The target was a DNA-binding NarL/FixJ family response regulator from Actinomadura, possibly just one domain of it.

Target sequence: MNDVVRPPVTREPFSGLQREIMVLLAAGLTDAAVAARLRVSQRTVQRHVRRTMAQLDARTRFELGIRLAELCLV

Starting nanobody, numbered sequentially along the chain like the target: QVQLVESGGGLVQAGGSLRLSCAASGLTFSGWWMGWFRQAPGKEREFVAAIGSDGSIEYADSVKGRFTISRDNSKNTQYLQMNSLKPEDTAVYYCAALELIVDNGPSLTPYWGQGTQVTVSS

Computed backbone of the complex, before any changes:
């Protein structure tokens, strides 16, 4: 049985590719625009977004951005 | 300094409509998300709707089909049209924005309005 719990929040700011993806998404760029700017595939961007949304219990990208800012992860 | 000013809240009968506005001033970067959260007494704050600078739109499932978010970039203002209102929509509605600030390395800053009361009577 899998208990559904809020994923733990990391204490350290994101770095590297993950940080770059999160900051650009929170600035309002689409997944495709982020992928083009960072020279990665759109699938890679989408995978990072999904993982981080699950980790921070965010259902939408706006919620994700608010959570990232409030938790000082970016 | 950034300010978010909400307007348009009030009392309305079930089935009625209201339009909320949120005007933003003092933003230093125009590529931000704007949106709405709401909080009823004794409940957690919940996401309602958001609109990005590129026109991307997100809705909570509970309001999809009844609420419409839009923005007027020339006025730096977002709008929430609320139709087919129900008593469970009763809450304080908060405007929110996310701004990317690039000075001295990029950072992400949230801003919140003071809230506007929406009351839907049966």

Every structure and binding outcome described here was computed rather than measured.

The first variant combined the CDR2 substitutions A50P and D54Y. Binder A50 lay against target F62, while D54 grazed target G28 and T30. It was predicted to perform far worse than the starting design, which remained the incumbent. No reliable complex emerged, perhaps because proline, lacking a backbone NH, disturbed the strand at position 50.

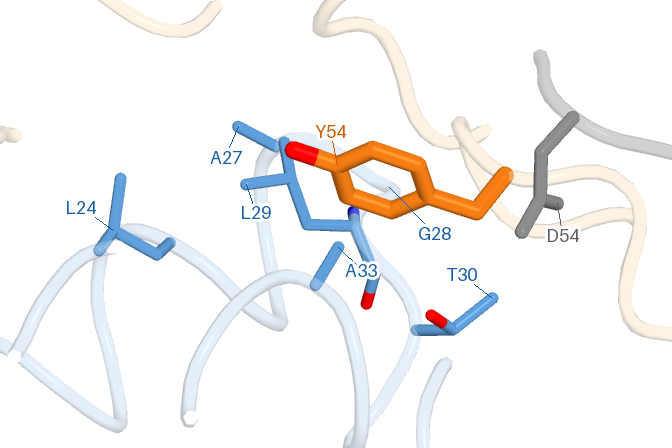
D54Y overlaid on the earlier pose near target G28 and T30, with the old side chain gray, the new one orange and target residues blue. Only one of the repeated predictions is pictured each time, with dashes for its possible hydrogen bonds; a bond that most other predictions lack is treated as absent in the text.

Next came G35I in CDR1 and S53V in CDR2, whose original residues brushed target F62 and A27, respectively. The binder ended up with much weaker predicted binding and no settled pose. Glycine's missing side chain may have left room for F62 that isoleucine took away.

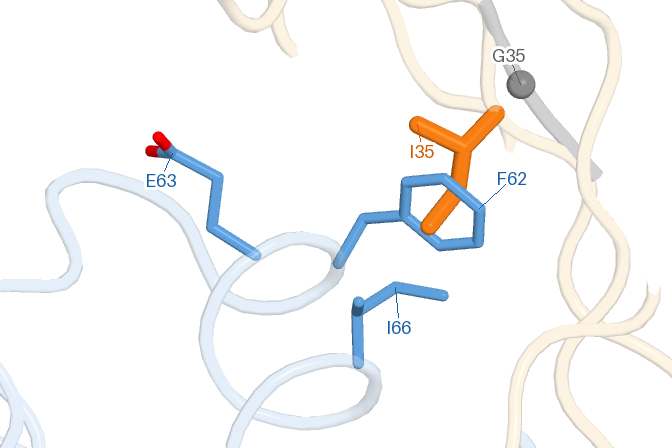
G35I overlaid on the earlier pose near target F62, E63 and I66.

G35R was paired with L100Y, replacing the glycine beside target F62 and a CDR3 leucine resting on target A27. Together they greatly weakened predicted binding. The binder could not be placed reliably; arginine plausibly brought both bulk and charge into a tight, nonpolar spot.

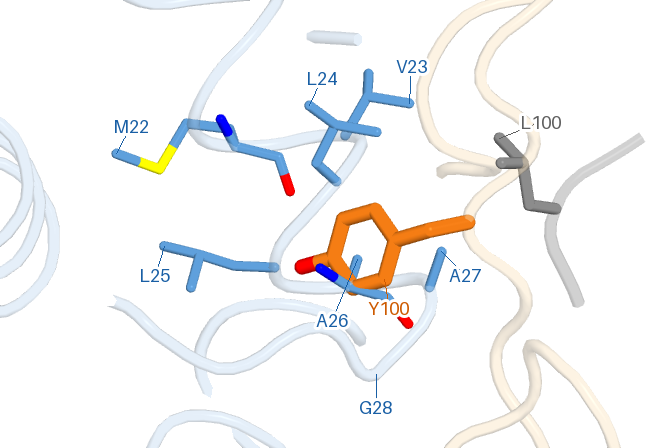
L100Y overlaid on the earlier pose near target V23, L24 and A27.

F29L and G35F changed a CDR1 residue without steady target contact and the same glycine by target F62. So edited, the binder was expected to bind far less strongly, and its pose was uncertain. Branched, charged and aromatic replacements for G35 had now fared alike, suggesting a lack of space, although none was tested alone.

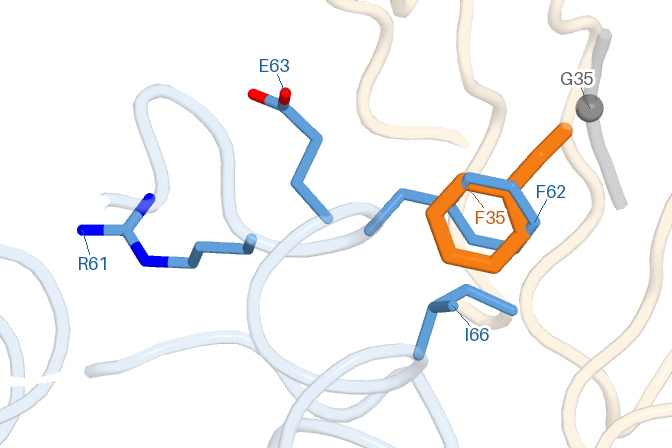
G35F overlaid on the earlier pose near target F62 and I66.

E58M and A96I followed. In CDR2, E58 lay along target T60 and R61, hydrogen bonding to T60 and the backbone of R61 and F62; in CDR3, A96 touched target F62. The prediction was strongly unfavorable, with no dependable pose. Methionine could not replace the carboxylate's hydrogen bonds, and isoleucine may have crowded F62.

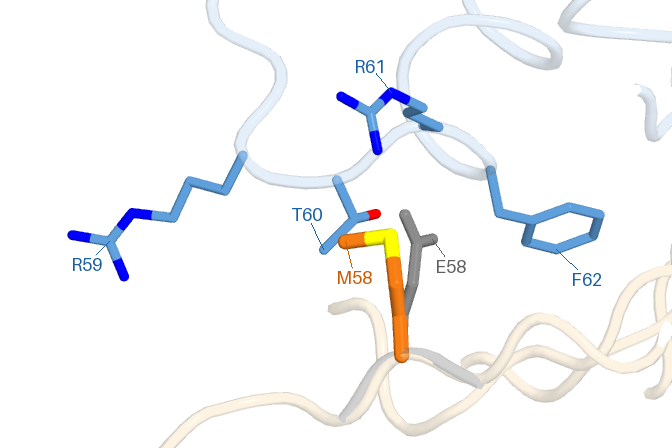
E58M overlaid on the earlier pose near target T60, R61 and F62.

Another variant combined G31Y and W33F in CDR1 with G52P and S53T in CDR2. Binder W33 met target A26, G28 and F62, G31 and S53 skimmed target A27, and G52 had no steady contact. It was predicted to perform far better and became the incumbent. Y31 reached target L29, F33 lay against A27, G28, R61 and F62, P52 settled on G28, and T53 grazed it. Binder E58 lost its hydrogen bond to T60 but kept those to the backbone. Closer nonpolar packing around the target's G28 loop probably helped, though no single substitution could be credited.

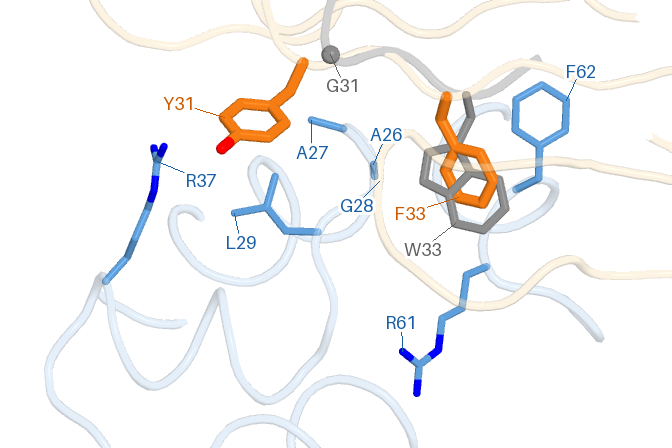
W33F and G31Y beside target A27, G28, L29, R61 and F62.

F33Y, P52S, L98Y and L108I were then tried together. Binder F33 and P52 covered target G28, L98 contacted target F62, G65 and I66, and L108 met target A26, A27, G65 and V74. Predicted binding ended up much worse, without a trustworthy pose. The added hydroxyls may have suited these largely nonpolar contacts poorly.

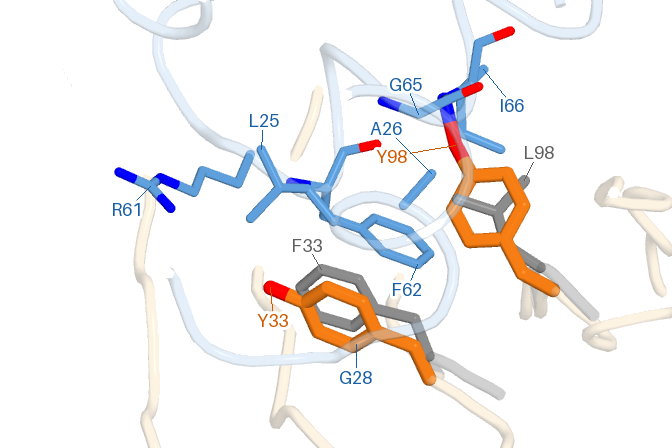
L98Y and F33Y near target A26, G28, F62, G65 and I66.

Y31G, A50P, E58I and L98F altered the binder's contacts with target L29, F62, the T60–F62 stretch and the F62–I66 helix face, respectively. Their effect was to weaken predicted binding sharply. No clear arrangement emerged, and likely causes included the lost tyrosine packing and the lost glutamate hydrogen bonds.

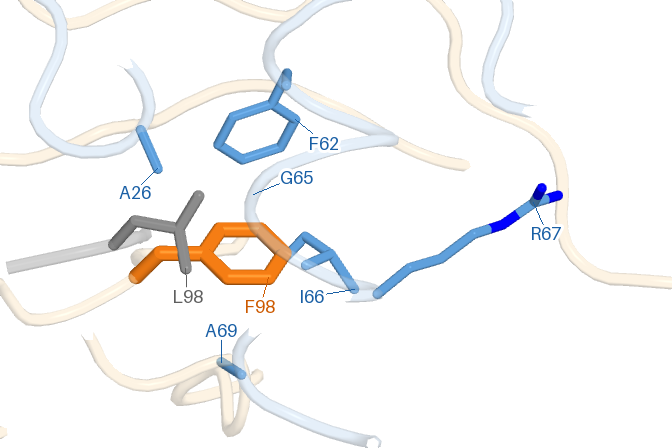
L98F overlaid on the earlier pose near target F62, G65 and I66.

In CDR3, E99M replaced a residue with no steady target contact, and P110L one that touched target A69. With these substitutions the binder was expected to bind more strongly, and it became the incumbent. L110 spanned target I66, A69 and E70, and binder L98 gained contact with A26. M99 still had no steady partner, so leucine's longer reach along the helix was the likelier explanation, though an indirect effect of M99 remained possible.

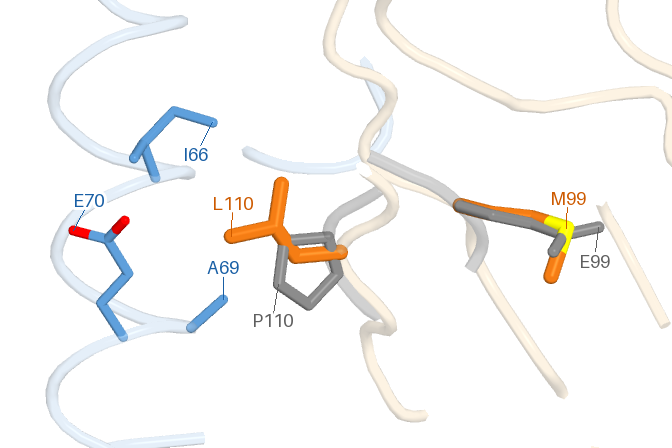
P110L and E99M with target I66, A69 and E70.

L100I and L110F exchanged the leucines lying on target A27 and on target I66, A69 and E70. The computed result was very unfavorable, and the pose was unresolved. Both side chains remained hydrophobic, pointing to shape as the problem.

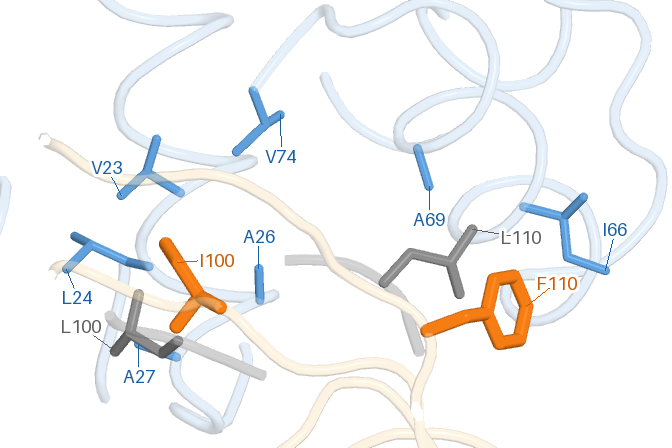
L100I and L110F near target A27, I66 and A69.

The next variant carried M34R, A96V, L100F and P106F. Binder M34 grazed target F62, A96 sat against it, L100 met target A27, and the backbone of P106 hydrogen bonded to target R19. It was predicted to perform far worse than the incumbent, with no credible placement. Position 34 usually faces the nanobody's core, where arginine would be costly, and losing proline may have loosened CDR3.

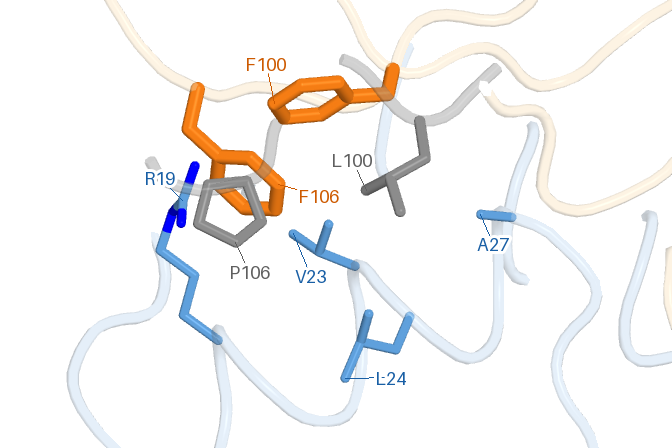
L100F and P106F overlaid on the earlier pose near target R19, V23 and A27.

E58P and L108Q replaced the glutamate bonded to the backbone of target R61 and F62 and the leucine against target A26, A27 and V74. Modelled binding ended up far poorer, and the pose was indeterminate. Proline could not supply those bonds, while glutamine presumably put a polar amide on a nonpolar patch.

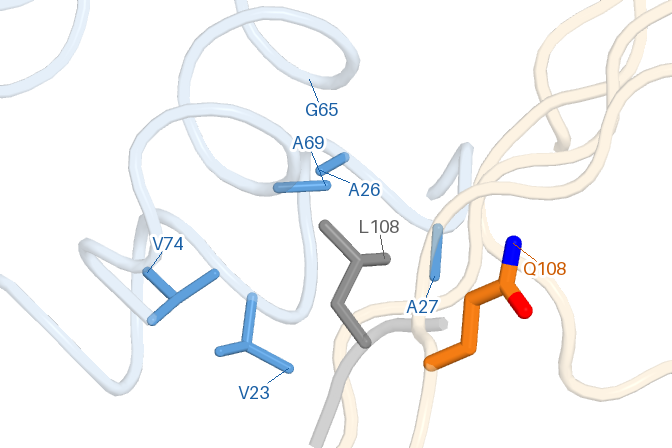
L108Q overlaid on the earlier pose near target A26, A27 and V74.

V102Y and L108I came next, both in CDR3. V102 had no steady contact, and L108 lay on target A26, A27 and V74. The pair strengthened predicted binding and gave a new incumbent. Y102 hydrogen bonded to target R37, while I108 kept A26 and A27 but gave up V74. The new bond was a plausible source of the gain. L108I had also appeared in a much poorer variant, showing how little a combined result says about one member.

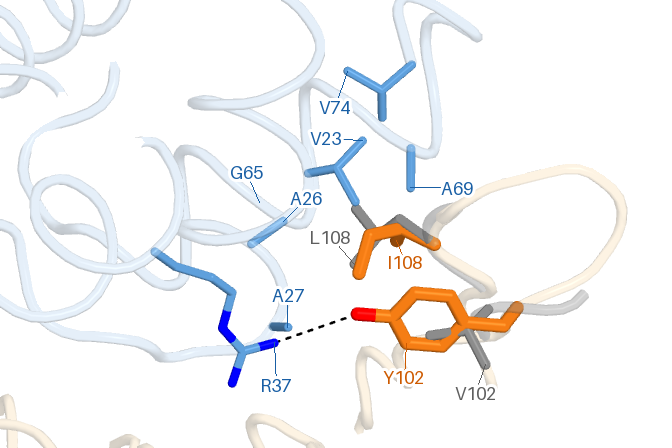
L108I and V102Y with target A26, A27, R37 and V74.

F33D was combined with L110Y. Binder F33 covered target A26 to G28, R61 and F62, and L110 covered target I66, A69 and E70. This binder was expected to bind far less strongly, and it found no convincing pose. Aspartate probably removed central aromatic packing while burying a charge.

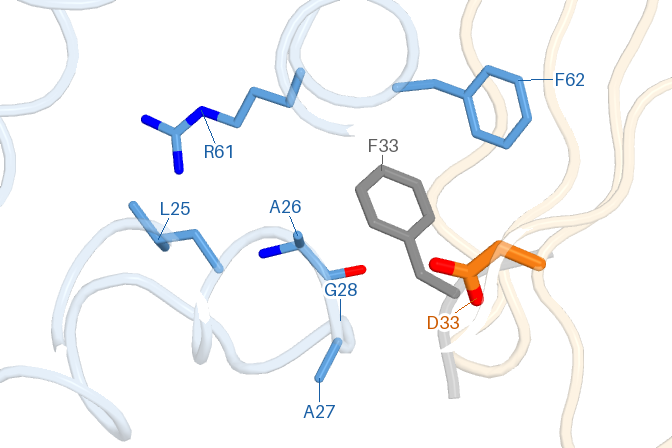
F33D near target A26, A27, G28, R61 and F62.

A50F and S107L enlarged an alanine against target F62 and a CDR3 serine that brushed target R19 and V23. The prediction was highly unfavorable. F50 still touched F62, but L107 had no steady contact and the binder shifted. Binder W32 picked up target L25, A26 and L64, while F33 lost A26, and Y31 lost both L29 and a hydrogen bond to R37 seen in the incumbent. The larger residue at 50 may have pushed the binder out of position.

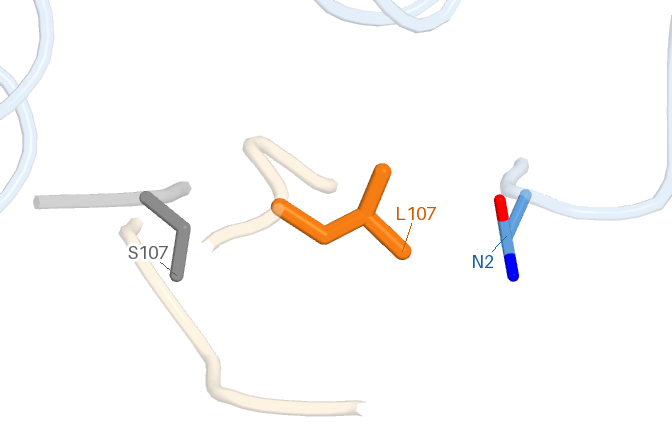
S107L near target N2, with the old binder overlaid on the new pose.

Y31F was paired with L110Y. Binder Y31 lay on target L29 and hydrogen bonded to R37, and L110 contacted target I66, A69 and E70. This variant was predicted to perform worse than the incumbent. Y110 kept those contacts and added a hydrogen bond to E70, but F31 had no steady partner. The pose moved, bringing binder W32 onto target L25 and A26 and taking F33 off A26 to G28. Y31's hydroxyl may have helped anchor CDR1, though Y110 could also have driven the shift.

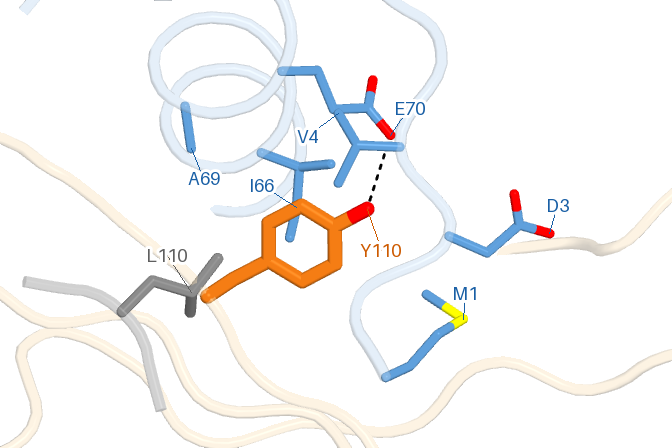
L110Y with target I66, A69 and E70.

L98D and L110A changed the leucines on target A26, F62, G65 and I66 and on target I66, A69 and E70. Predicted binding ended up far weaker, with no reliable complex. A charge at one site and a shortened side chain at the other likely stripped the helix of its hydrophobic cover.

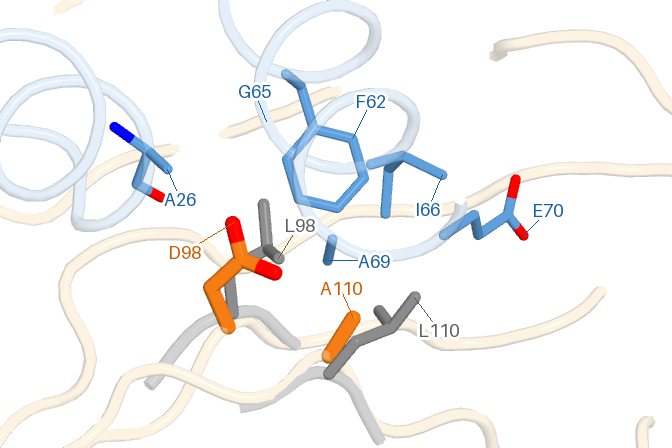
L98D and L110A overlaid on the earlier pose near target F62, I66 and A69.

The best design overall carried G31Y, W33F, G52P, S53T, E99M, V102Y, L108I and P110L. It was predicted to bind far better than the start, with a confidently modelled interface.

Final sequence: QVQLVESGGGLVQAGGSLRLSCAASGLTFSYWFMGWFRQAPGKEREFVAAIPTDGSIEYADSVKGRFTISRDNSKNTQYLQMNSLKPEDTAVYYCAALMLIYDNGPSITLYWGQGTQVTVSS

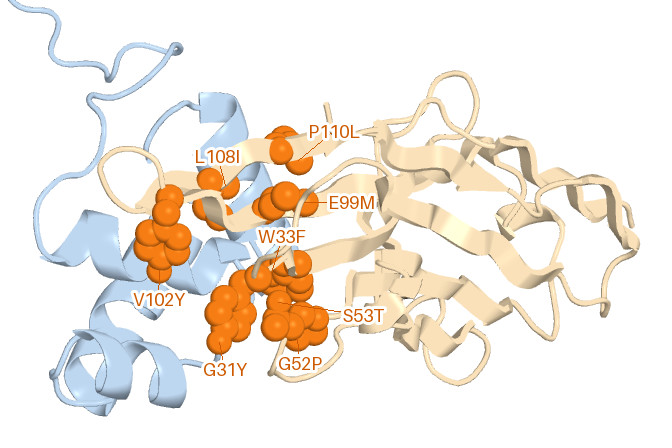
The final complex, with the target pale blue, the binder pale orange and the side chains changed from the start as orange spheres.

The predictions favored a closely fitted hydrophobic surface around target F62 and I66. Binder F33, L98 and L110 supplied it together with framework F37, F47 and W112, while G35, A50 and A96 stayed small. Over the target's L24 to G28 stretch, they favored the nonpolar side chains of binder F33, P52, L100 and I108.

Polar contacts ringed this core in the final model. Binder E58 hydrogen bonded to the backbone of target R61 and F62, Y31 and Y102 to R37, T53 to the backbone of A27, and the P106 backbone to R19. Framework R45 formed a salt bridge with target E70.

The predictions disfavored larger residues at binder positions 35, 50 and 96, charged or more polar ones at 33, 98 and 108, aromatics in place of the leucines at 98, 100 and 110, and removal of the E58 carboxylate or Y31 hydroxyl. Because every variant carried several substitutions, each of these preferences remained an inference.